# Minibinder mutations against Sesamum Gag-pol polyprotein

The target was a sequence from the Gag-pol polyprotein of Sesamum.

Target sequence: MAEPISVAIPITPKVDFTDLPKKFSGQFFKRWQQRMKIWLTMKGLLTVIQVIRPEPTDTNPRTAEIEQWTEKDQIGRGAILSALSGTLFDVYCADSYTAKSLWDELA

Starting binder: RKIAMLTVYTNPFIYTKIINGKEVTVHLTDGLVMFEDEDGEPDEDSILPLSFEVVNGKVIRLIILEYDEDDEDDKNIPREEILKLYEKAQ

In silico complex, binder last:
């Protein structure tokens, strides 16, 4: 019997958006959510809607963790915004949203 | 539900957590699981994103984003079987 597992290397930095899901225009939100989550997973970005910015401690500045998070957050936020149409883009393009907070507000 | 395929992505997000008062490095590894339909065929409409928190090569938590404990499909996700498949690929 064939073993039902494979290992893949996701497409990493320099992610383009040409294969994004169809823009969400107010209908079929759950379908769009699922397709967007699948897209993020395939690009190595699913964690960006799961994990908040790491907080430094007194003894650990966590510079590498924050840099990794910041890079993924910027790409993930841009992708989610680019997958929104019209009015929703205008509401959520504010700099105060992270990819995670944007995702959570849409839900 | 029977698993048709588990895909695991090898570029994890790496961060620290406090476990038992100690800082521990965690690798958050993303995956996609696909299930079989009623006829035993792969069902591409069933693809479910998930993540594995891994410490020292062992999965400490399986995350299914937006899991709904009242949803029958979510309740039927075979978590132990998924974990066994992941560990087998180690």

All structures were computed, and each change in binding reflects a prediction of how well a variant's interface formed, not a measurement.

## P49A and E66P

Binder Pro49 packed against target Lys37 and Ile38. Binder Glu66 formed a salt bridge with target Lys37 and hydrogen-bonded to Gln33 and Trp103. Our model estimated that P49A with E66P greatly diminished binding relative to the starting design. No reliable complex emerged. Lost packing, lost charge or proline's backbone constraint could each have contributed.

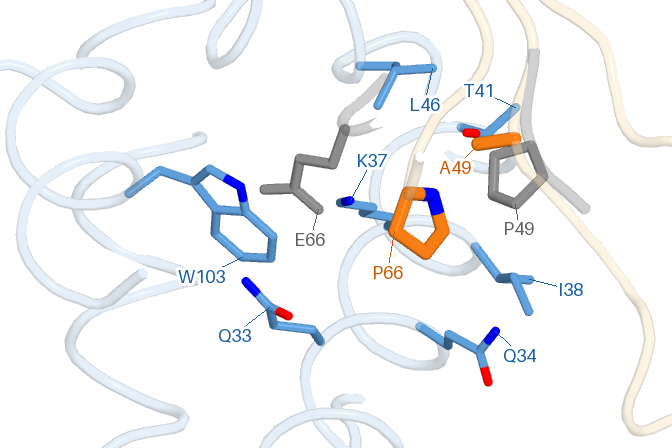
P49A and E66P near target Gln33, Lys37, Ile38 and Trp103, with old side chains gray, new ones orange and target residues blue. Dashes in these pictures mark polar contacts in a single prediction; some don't hold up in repeat predictions, and the text doesn't count them.

## L50M and E66L

Binder Leu50 grazed target Leu46, while Glu66 held its salt bridge and hydrogen bonds. With L50M and E66L applied, binding was predicted to stay about flat, so the starting design was kept. Met50 also grazed target Leu46, and Leu66 only brushed Lys37. New packing by binder Leu65 and Tyr67 may have offset the lost polar contacts.

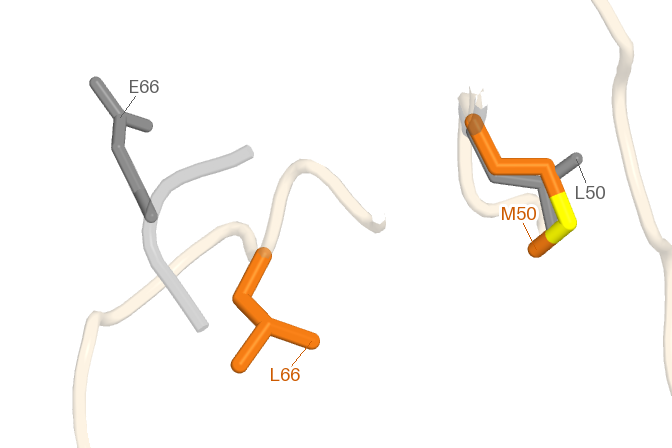
E66L and L50M, with the old binder laid onto the new pose and no target residue close enough to draw.

## T10L and F13L

Binder Thr10 packed on target Val7 and shared backbone hydrogen bonding with Ala8. Binder Phe13 lay against target Thr47, Val51, Gln68, Trp69 and Lys72. Bottom line on T10L with F13L: improved predicted binding, making this the best design so far.

Both leucines kept their predecessors' partners. Binder Asn11 gained a backbone hydrogen bond to target Lys72, Tyr15 packed on target Val51, and Asp30 on target Thr41. A smaller residue 13 may have let its neighbors settle closer, though this variant could not separate the mutations.

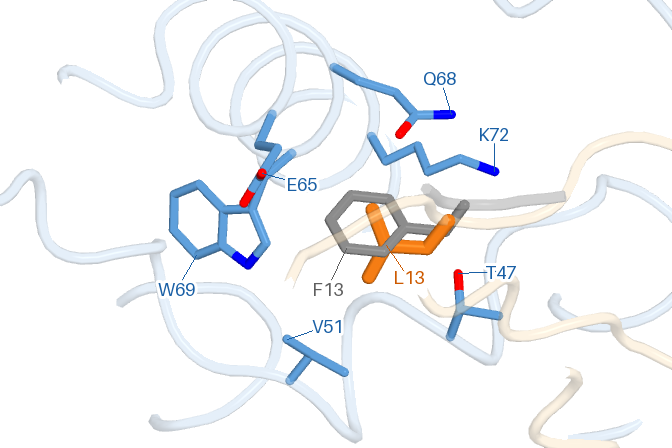
F13L among target Thr47, Val51, Gln68, Trp69 and Lys72.

## L50M

Binder Leu50 lay at the interface's edge, just reaching target Leu46. When introduced alone into the best design so far, L50M improved predicted binding and was carried forward. Met50 made the same faint contact, while binder Thr7 and Glu66 traded hydrogen bonds for packing on target Ser6 and Gln33, respectively. These shifts did not clearly explain the gain.

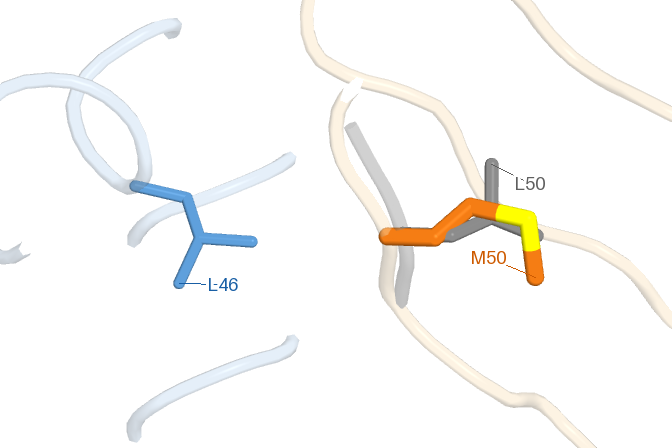
L50M beside target Leu46.

## T7N and E66L

Binder Thr7 packed on target Ser6, and Glu66 engaged target Gln33, Lys37 and Trp103. Our model estimated that T7N with E66L sharply diminished binding, leaving no trustworthy pose. E66L had been tolerated earlier, so the cause may have been asparagine, which favors strands less than threonine, or the combination in this background.

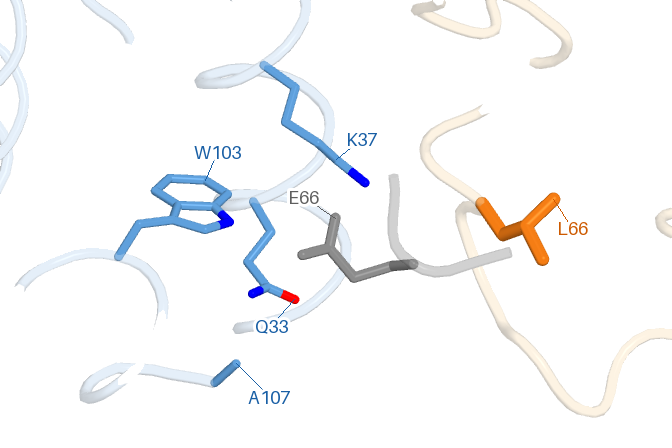
E66L near target Gln33, Lys37 and Trp103.

## L13V and L28F

Binder Leu13 occupied the patch around target Val51 and Trp69, and both it and Leu28 touched target Thr47. With L13V and L28F applied, binding was predicted to fall steeply. The complex could not be placed with confidence. Valine may have been too short, or phenylalanine too bulky.

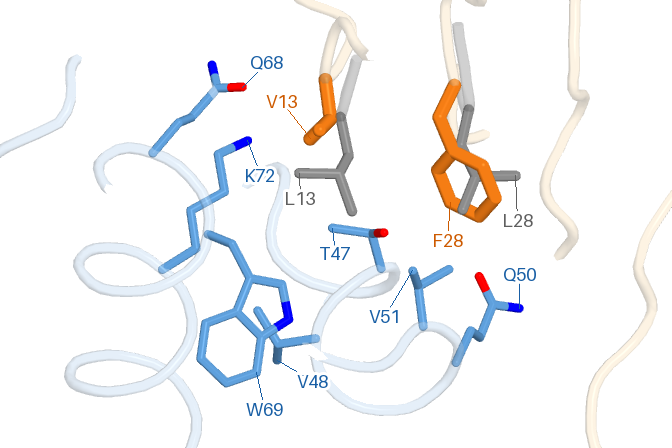
L13V and L28F near target Thr47, Gln50, Val51 and Trp69.

## I14K

Binder Ile14 hydrogen-bonded to target Gln68 through its backbone. Bottom line on I14K: poorer predicted binding. Lys14 kept that bond, so the contacts offered no explanation. Branched isoleucine may have supported the binder's second strand better.

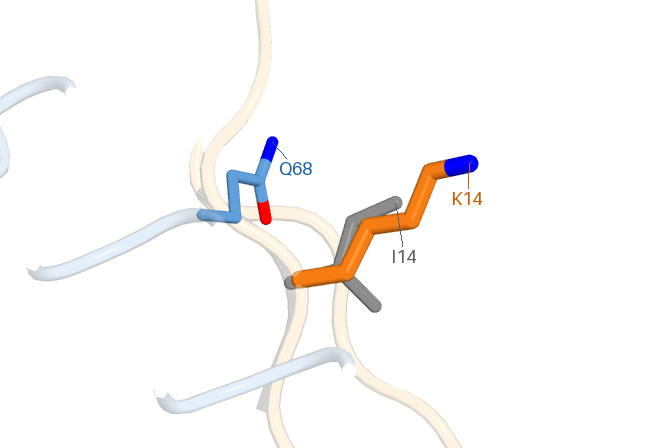
I14K beside target Gln68.

## M5F and Y9W

In the binder's first strand, Met5 touched target Ser6, and Tyr9 packed on target Ala8, Pro10, Thr41 and Met42. When introduced together, M5F and Y9W severely impaired predicted binding. No credible pose remained. Either enlarged side chain might have disturbed this strand's pairing with the target.

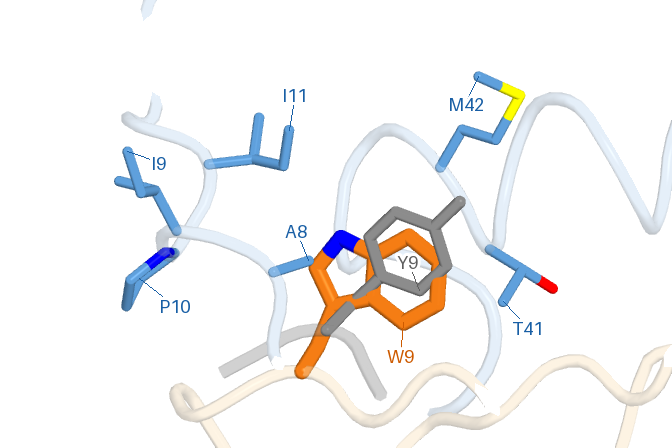
Y9W near target Ala8, Pro10, Thr41 and Met42.

## M5F and I63Q

Binder Met5 rested on target Ser6, while Ile63 made slight contact with target Gln50. Our model estimated that M5F with I63Q greatly diminished binding. Phe5 packed on target Pro4 instead, and Gln63 still skimmed Gln50. Both variants carrying M5F fared badly, casting suspicion on the ring, but neither isolated it.

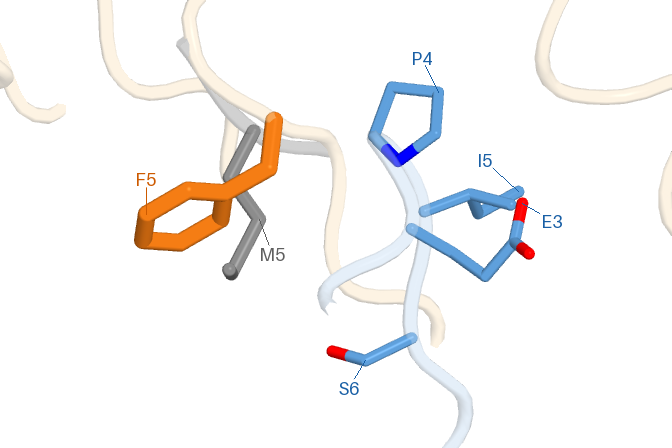
M5F beside target Pro4, Ile5 and Ser6.

## N11G and L28V

Binder Asn11 packed on target Pro10 and bonded to Lys72 through its backbone; binder Leu28 packed on target Thr47. With N11G and L28V applied, binding was expected to go down. Gly11 kept the backbone bond but lost the packing. Val28 still touched target Thr47, although binder Asp30 lost its bond to that residue's backbone. Trimming these side chains probably loosened the fit.

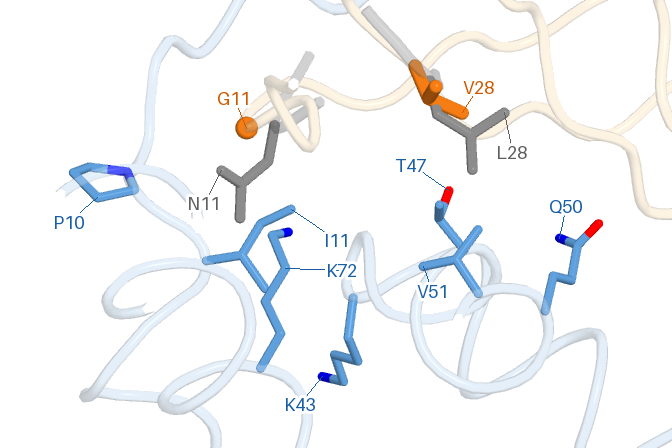
N11G and L28V near target Pro10, Thr47 and Lys72.

## I14R

Binder Ile14 met the target only through its backbone bond to Gln68. Bottom line on I14R: weaker predicted binding. The bond persisted, but binder Asp30 stopped packing on target Thr41. As with lysine, a long, positive side chain gained no partner and may have supported the strand less well.

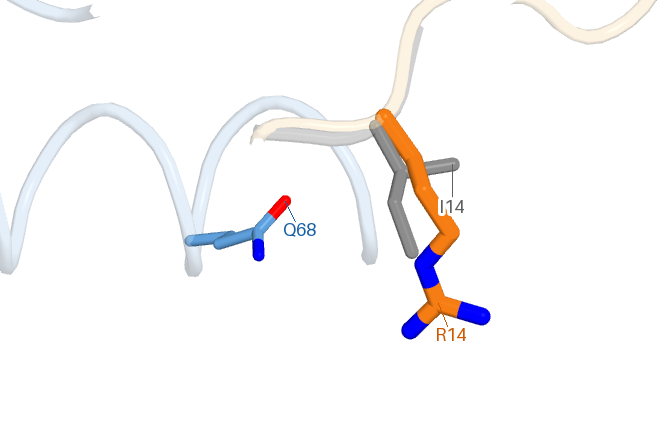
I14R beside target Gln68.

## L13F

Binder Leu13 contacted target Thr47, Val51, Gln68, Trp69 and Lys72. When introduced into this binder, the reversion L13F impaired predicted binding. Phe13 missed target Lys72, and binder Asp30 lost its packing on target Thr41 and its bond to the Thr47 backbone. This isolated leucine's advantage and suggested that the rigid ring fitted less snugly.

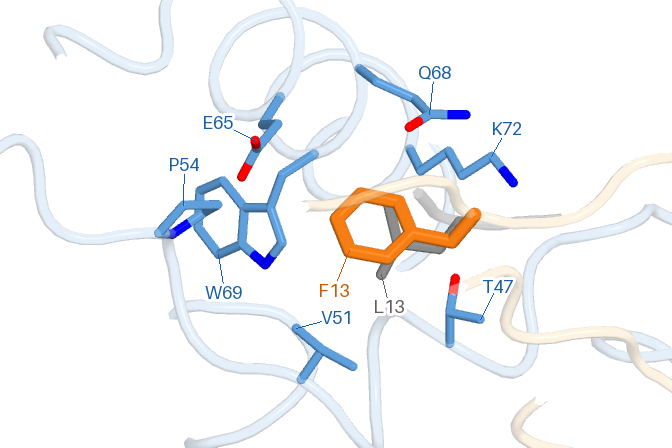
L13F among target Thr47, Val51, Gln68, Trp69 and Lys72.

## D30Y

Binder Asp30 packed on target Thr41 and Leu46 and hydrogen-bonded to the backbone of Leu45, Leu46 and Thr47. Our model estimated that D30Y drastically diminished binding, with no dependable pose. A small carboxylate suits backbone amides exposed at the start of a helix, an arrangement that bulky tyrosine probably could not reproduce.

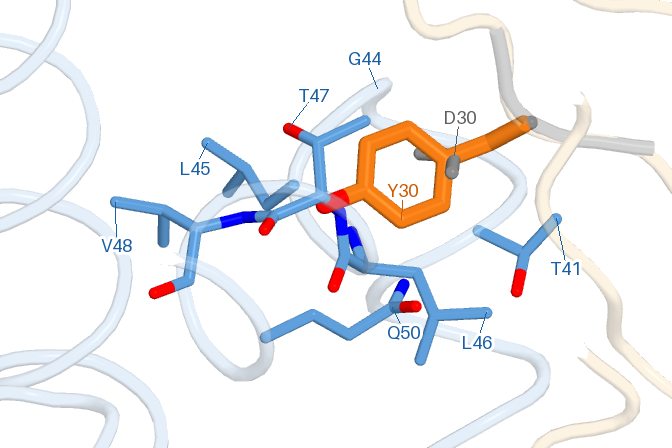
D30Y near target Thr41, Leu45, Leu46 and Thr47, with the variant laid onto the earlier design's pose.

## P12M

Binder Pro12 sat in a loop, its backbone hydrogen-bonded to target Gln68. With P12M applied, binding was predicted to drop sharply. Met12 retained that bond, but binder Asn11 lost its bond to target Lys72, and Asp30 its bond to target Thr47. Proline's rigidity likely held the loop in a useful shape.

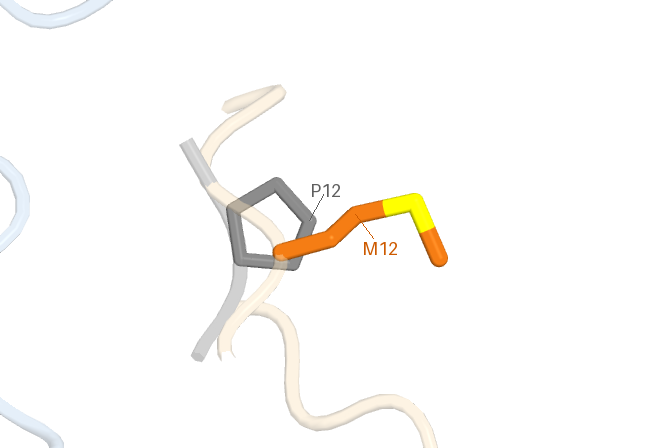
P12M, with no target residue close enough to draw.

## S51L and E66Y

Binder Ser51 hydrogen-bonded to target Gln50, while Glu66 paired with target Lys37 and touched Gln33 and Trp103. Bottom line on S51L with E66Y: much poorer predicted binding. Leu51 packed on target Leu46, Thr47 and Gln50, and Tyr66 made only a backbone bond to target Lys37. The added packing apparently could not replace the lost polar interactions.

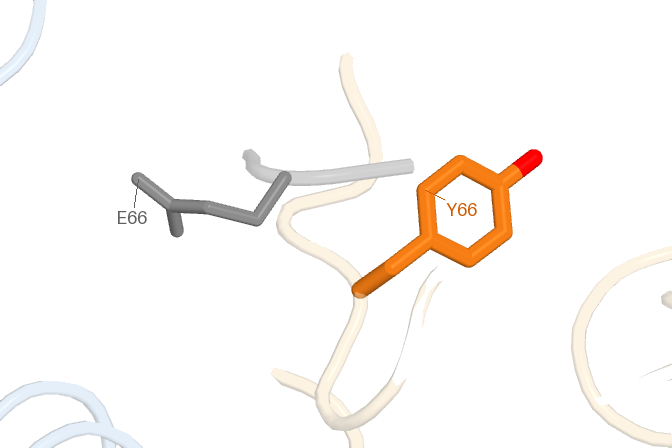
E66Y, with the old binder laid onto the new pose and no target residue close enough to draw.

## M5Q and L10M

Binder Met5 packed on target Ser6; Leu10 packed on target Val7 and paired with the Ala8 backbone. When introduced together, M5Q and L10M had little effect on predicted binding and were not kept. Gln5 hydrogen-bonded to target Ser6, and Met10 preserved leucine's contacts. Both sites seemed to tolerate flexible side chains of similar size.

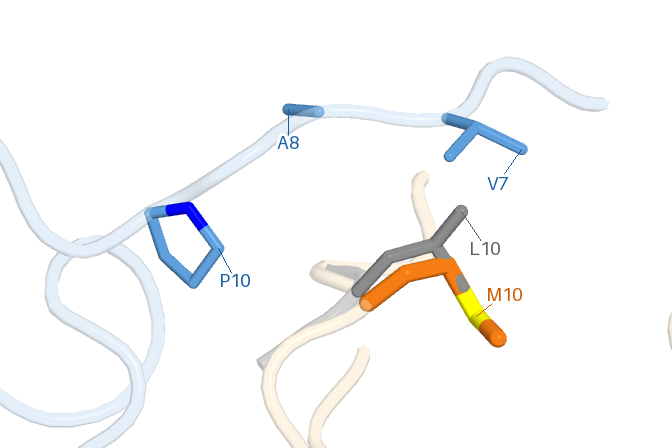
L10M near target Val7, Ala8 and Pro10.

## Y15K

Binder Tyr15 packed against target Val51. Our model estimated that Y15K left binding about unchanged, and tyrosine stayed. Lys15 gave up that packing and only brushed target Glu65, forming no salt bridge. The tyrosine contact therefore looked dispensable.

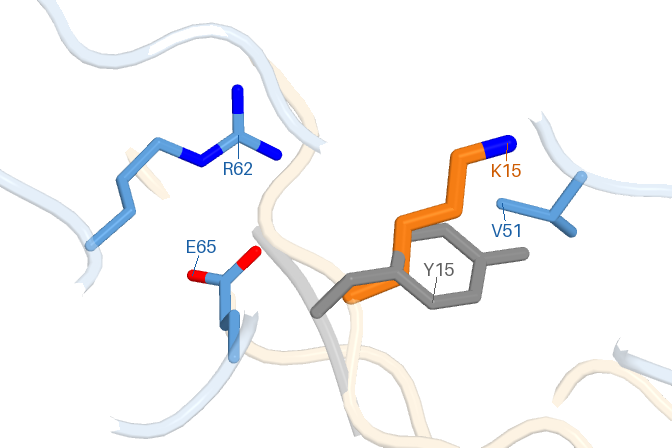
Y15K near target Val51, Arg62 and Glu65.

## V8L and L28H

Binder Val8 paired with the backbone of target Ser6 and Ala8, and Leu28 packed on target Thr47. With V8L and L28H applied, binding was predicted to go up, and this became the best design so far.

Leu8 kept the strand pairing. His28 retained target Thr47 and added packing and a hydrogen bond to Gln50. A polar ring plausibly suited these polar neighbors, though neither mutation was tested alone.

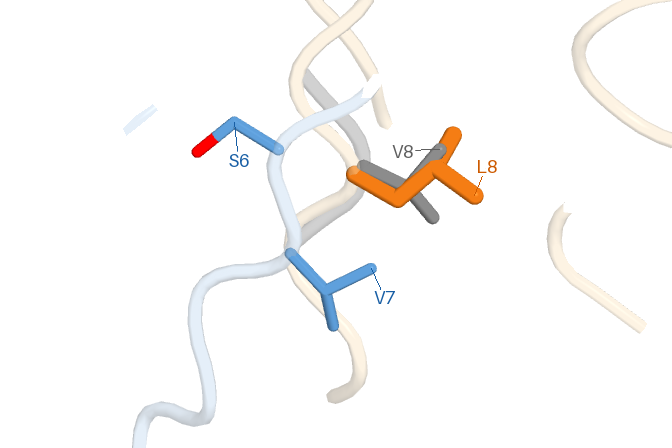
V8L beside target Ser6 and Val7.

## T7Q and E66P

Binder Thr7 packed on target Ser6. Binder Glu66 held its salt bridge to target Lys37, packed on Gln33 and Trp103, and hydrogen-bonded to Trp103. Bottom line on T7Q with E66P: poorer predicted binding. Gln7 added a hydrogen bond to target Ser6, but Pro66 made only a backbone bond to Lys37, and binder Met5 lost its packing on target Pro4 and Ser6. Losses at either site could have outweighed the new bond.

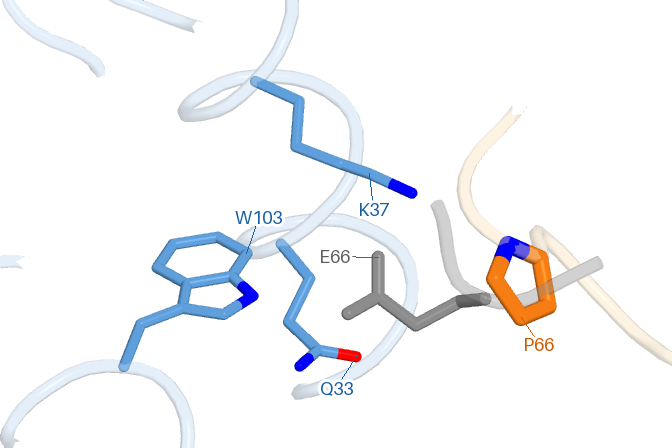
E66P near target Gln33, Lys37 and Trp103.

## The resulting design

The best design overall carried V8L, T10L, F13L, L28H and L50M. Its interface was modelled with confidence, and its predicted binding was far better than the starting design's.

Final binder: RKIAMLTLYLNPLIYTKIINGKEVTVHHTDGLVMFEDEDGEPDEDSILPMSFEVVNGKVIRLIILEYDEDDEDDKNIPREEILKLYEKAQ

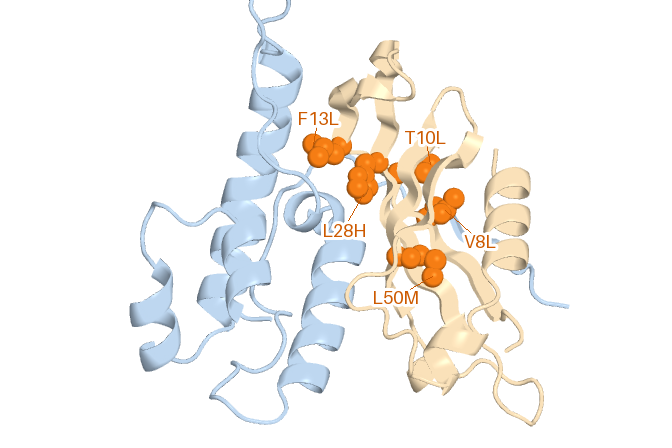
The whole final complex, with the target pale blue, the binder pale orange and side chains that differ from the start as orange spheres.

## What the predictions favor

The predictions favored backbone pairing of binder residues 6, 8 and 10 with the target strand from Pro4 to Ala8, with Tyr9 reaching target Thr41 and Met42. In the following loop they favored rigid Pro12 and retaining Asn11. Leucine at 13 suited the patch around target Val51 and Trp69 better than phenylalanine, and isoleucine at 14 outperformed lysine and arginine.

Along the target's helices, the favored design placed a small acidic residue, Asp30, against the backbone from Leu45 to Thr47, with polar His28 and Ser51 bonding to target Gln50. Binder Leu32, Ile47, Pro49 and Leu65 supplied hydrophobic packing around target Lys37 and Ile38. Methionine was preferred at 50, for unclear reasons. Glutamate at 66, facing target Lys37 and Trp103, was the safer choice, although one variant tolerated leucine there.

The clearest things to avoid were tyrosine at 30 and methionine in place of Pro12. Larger aromatics at 5, 9 or 28, valine at 13 and proline at 66 also accompanied predicted losses, but only alongside other mutations.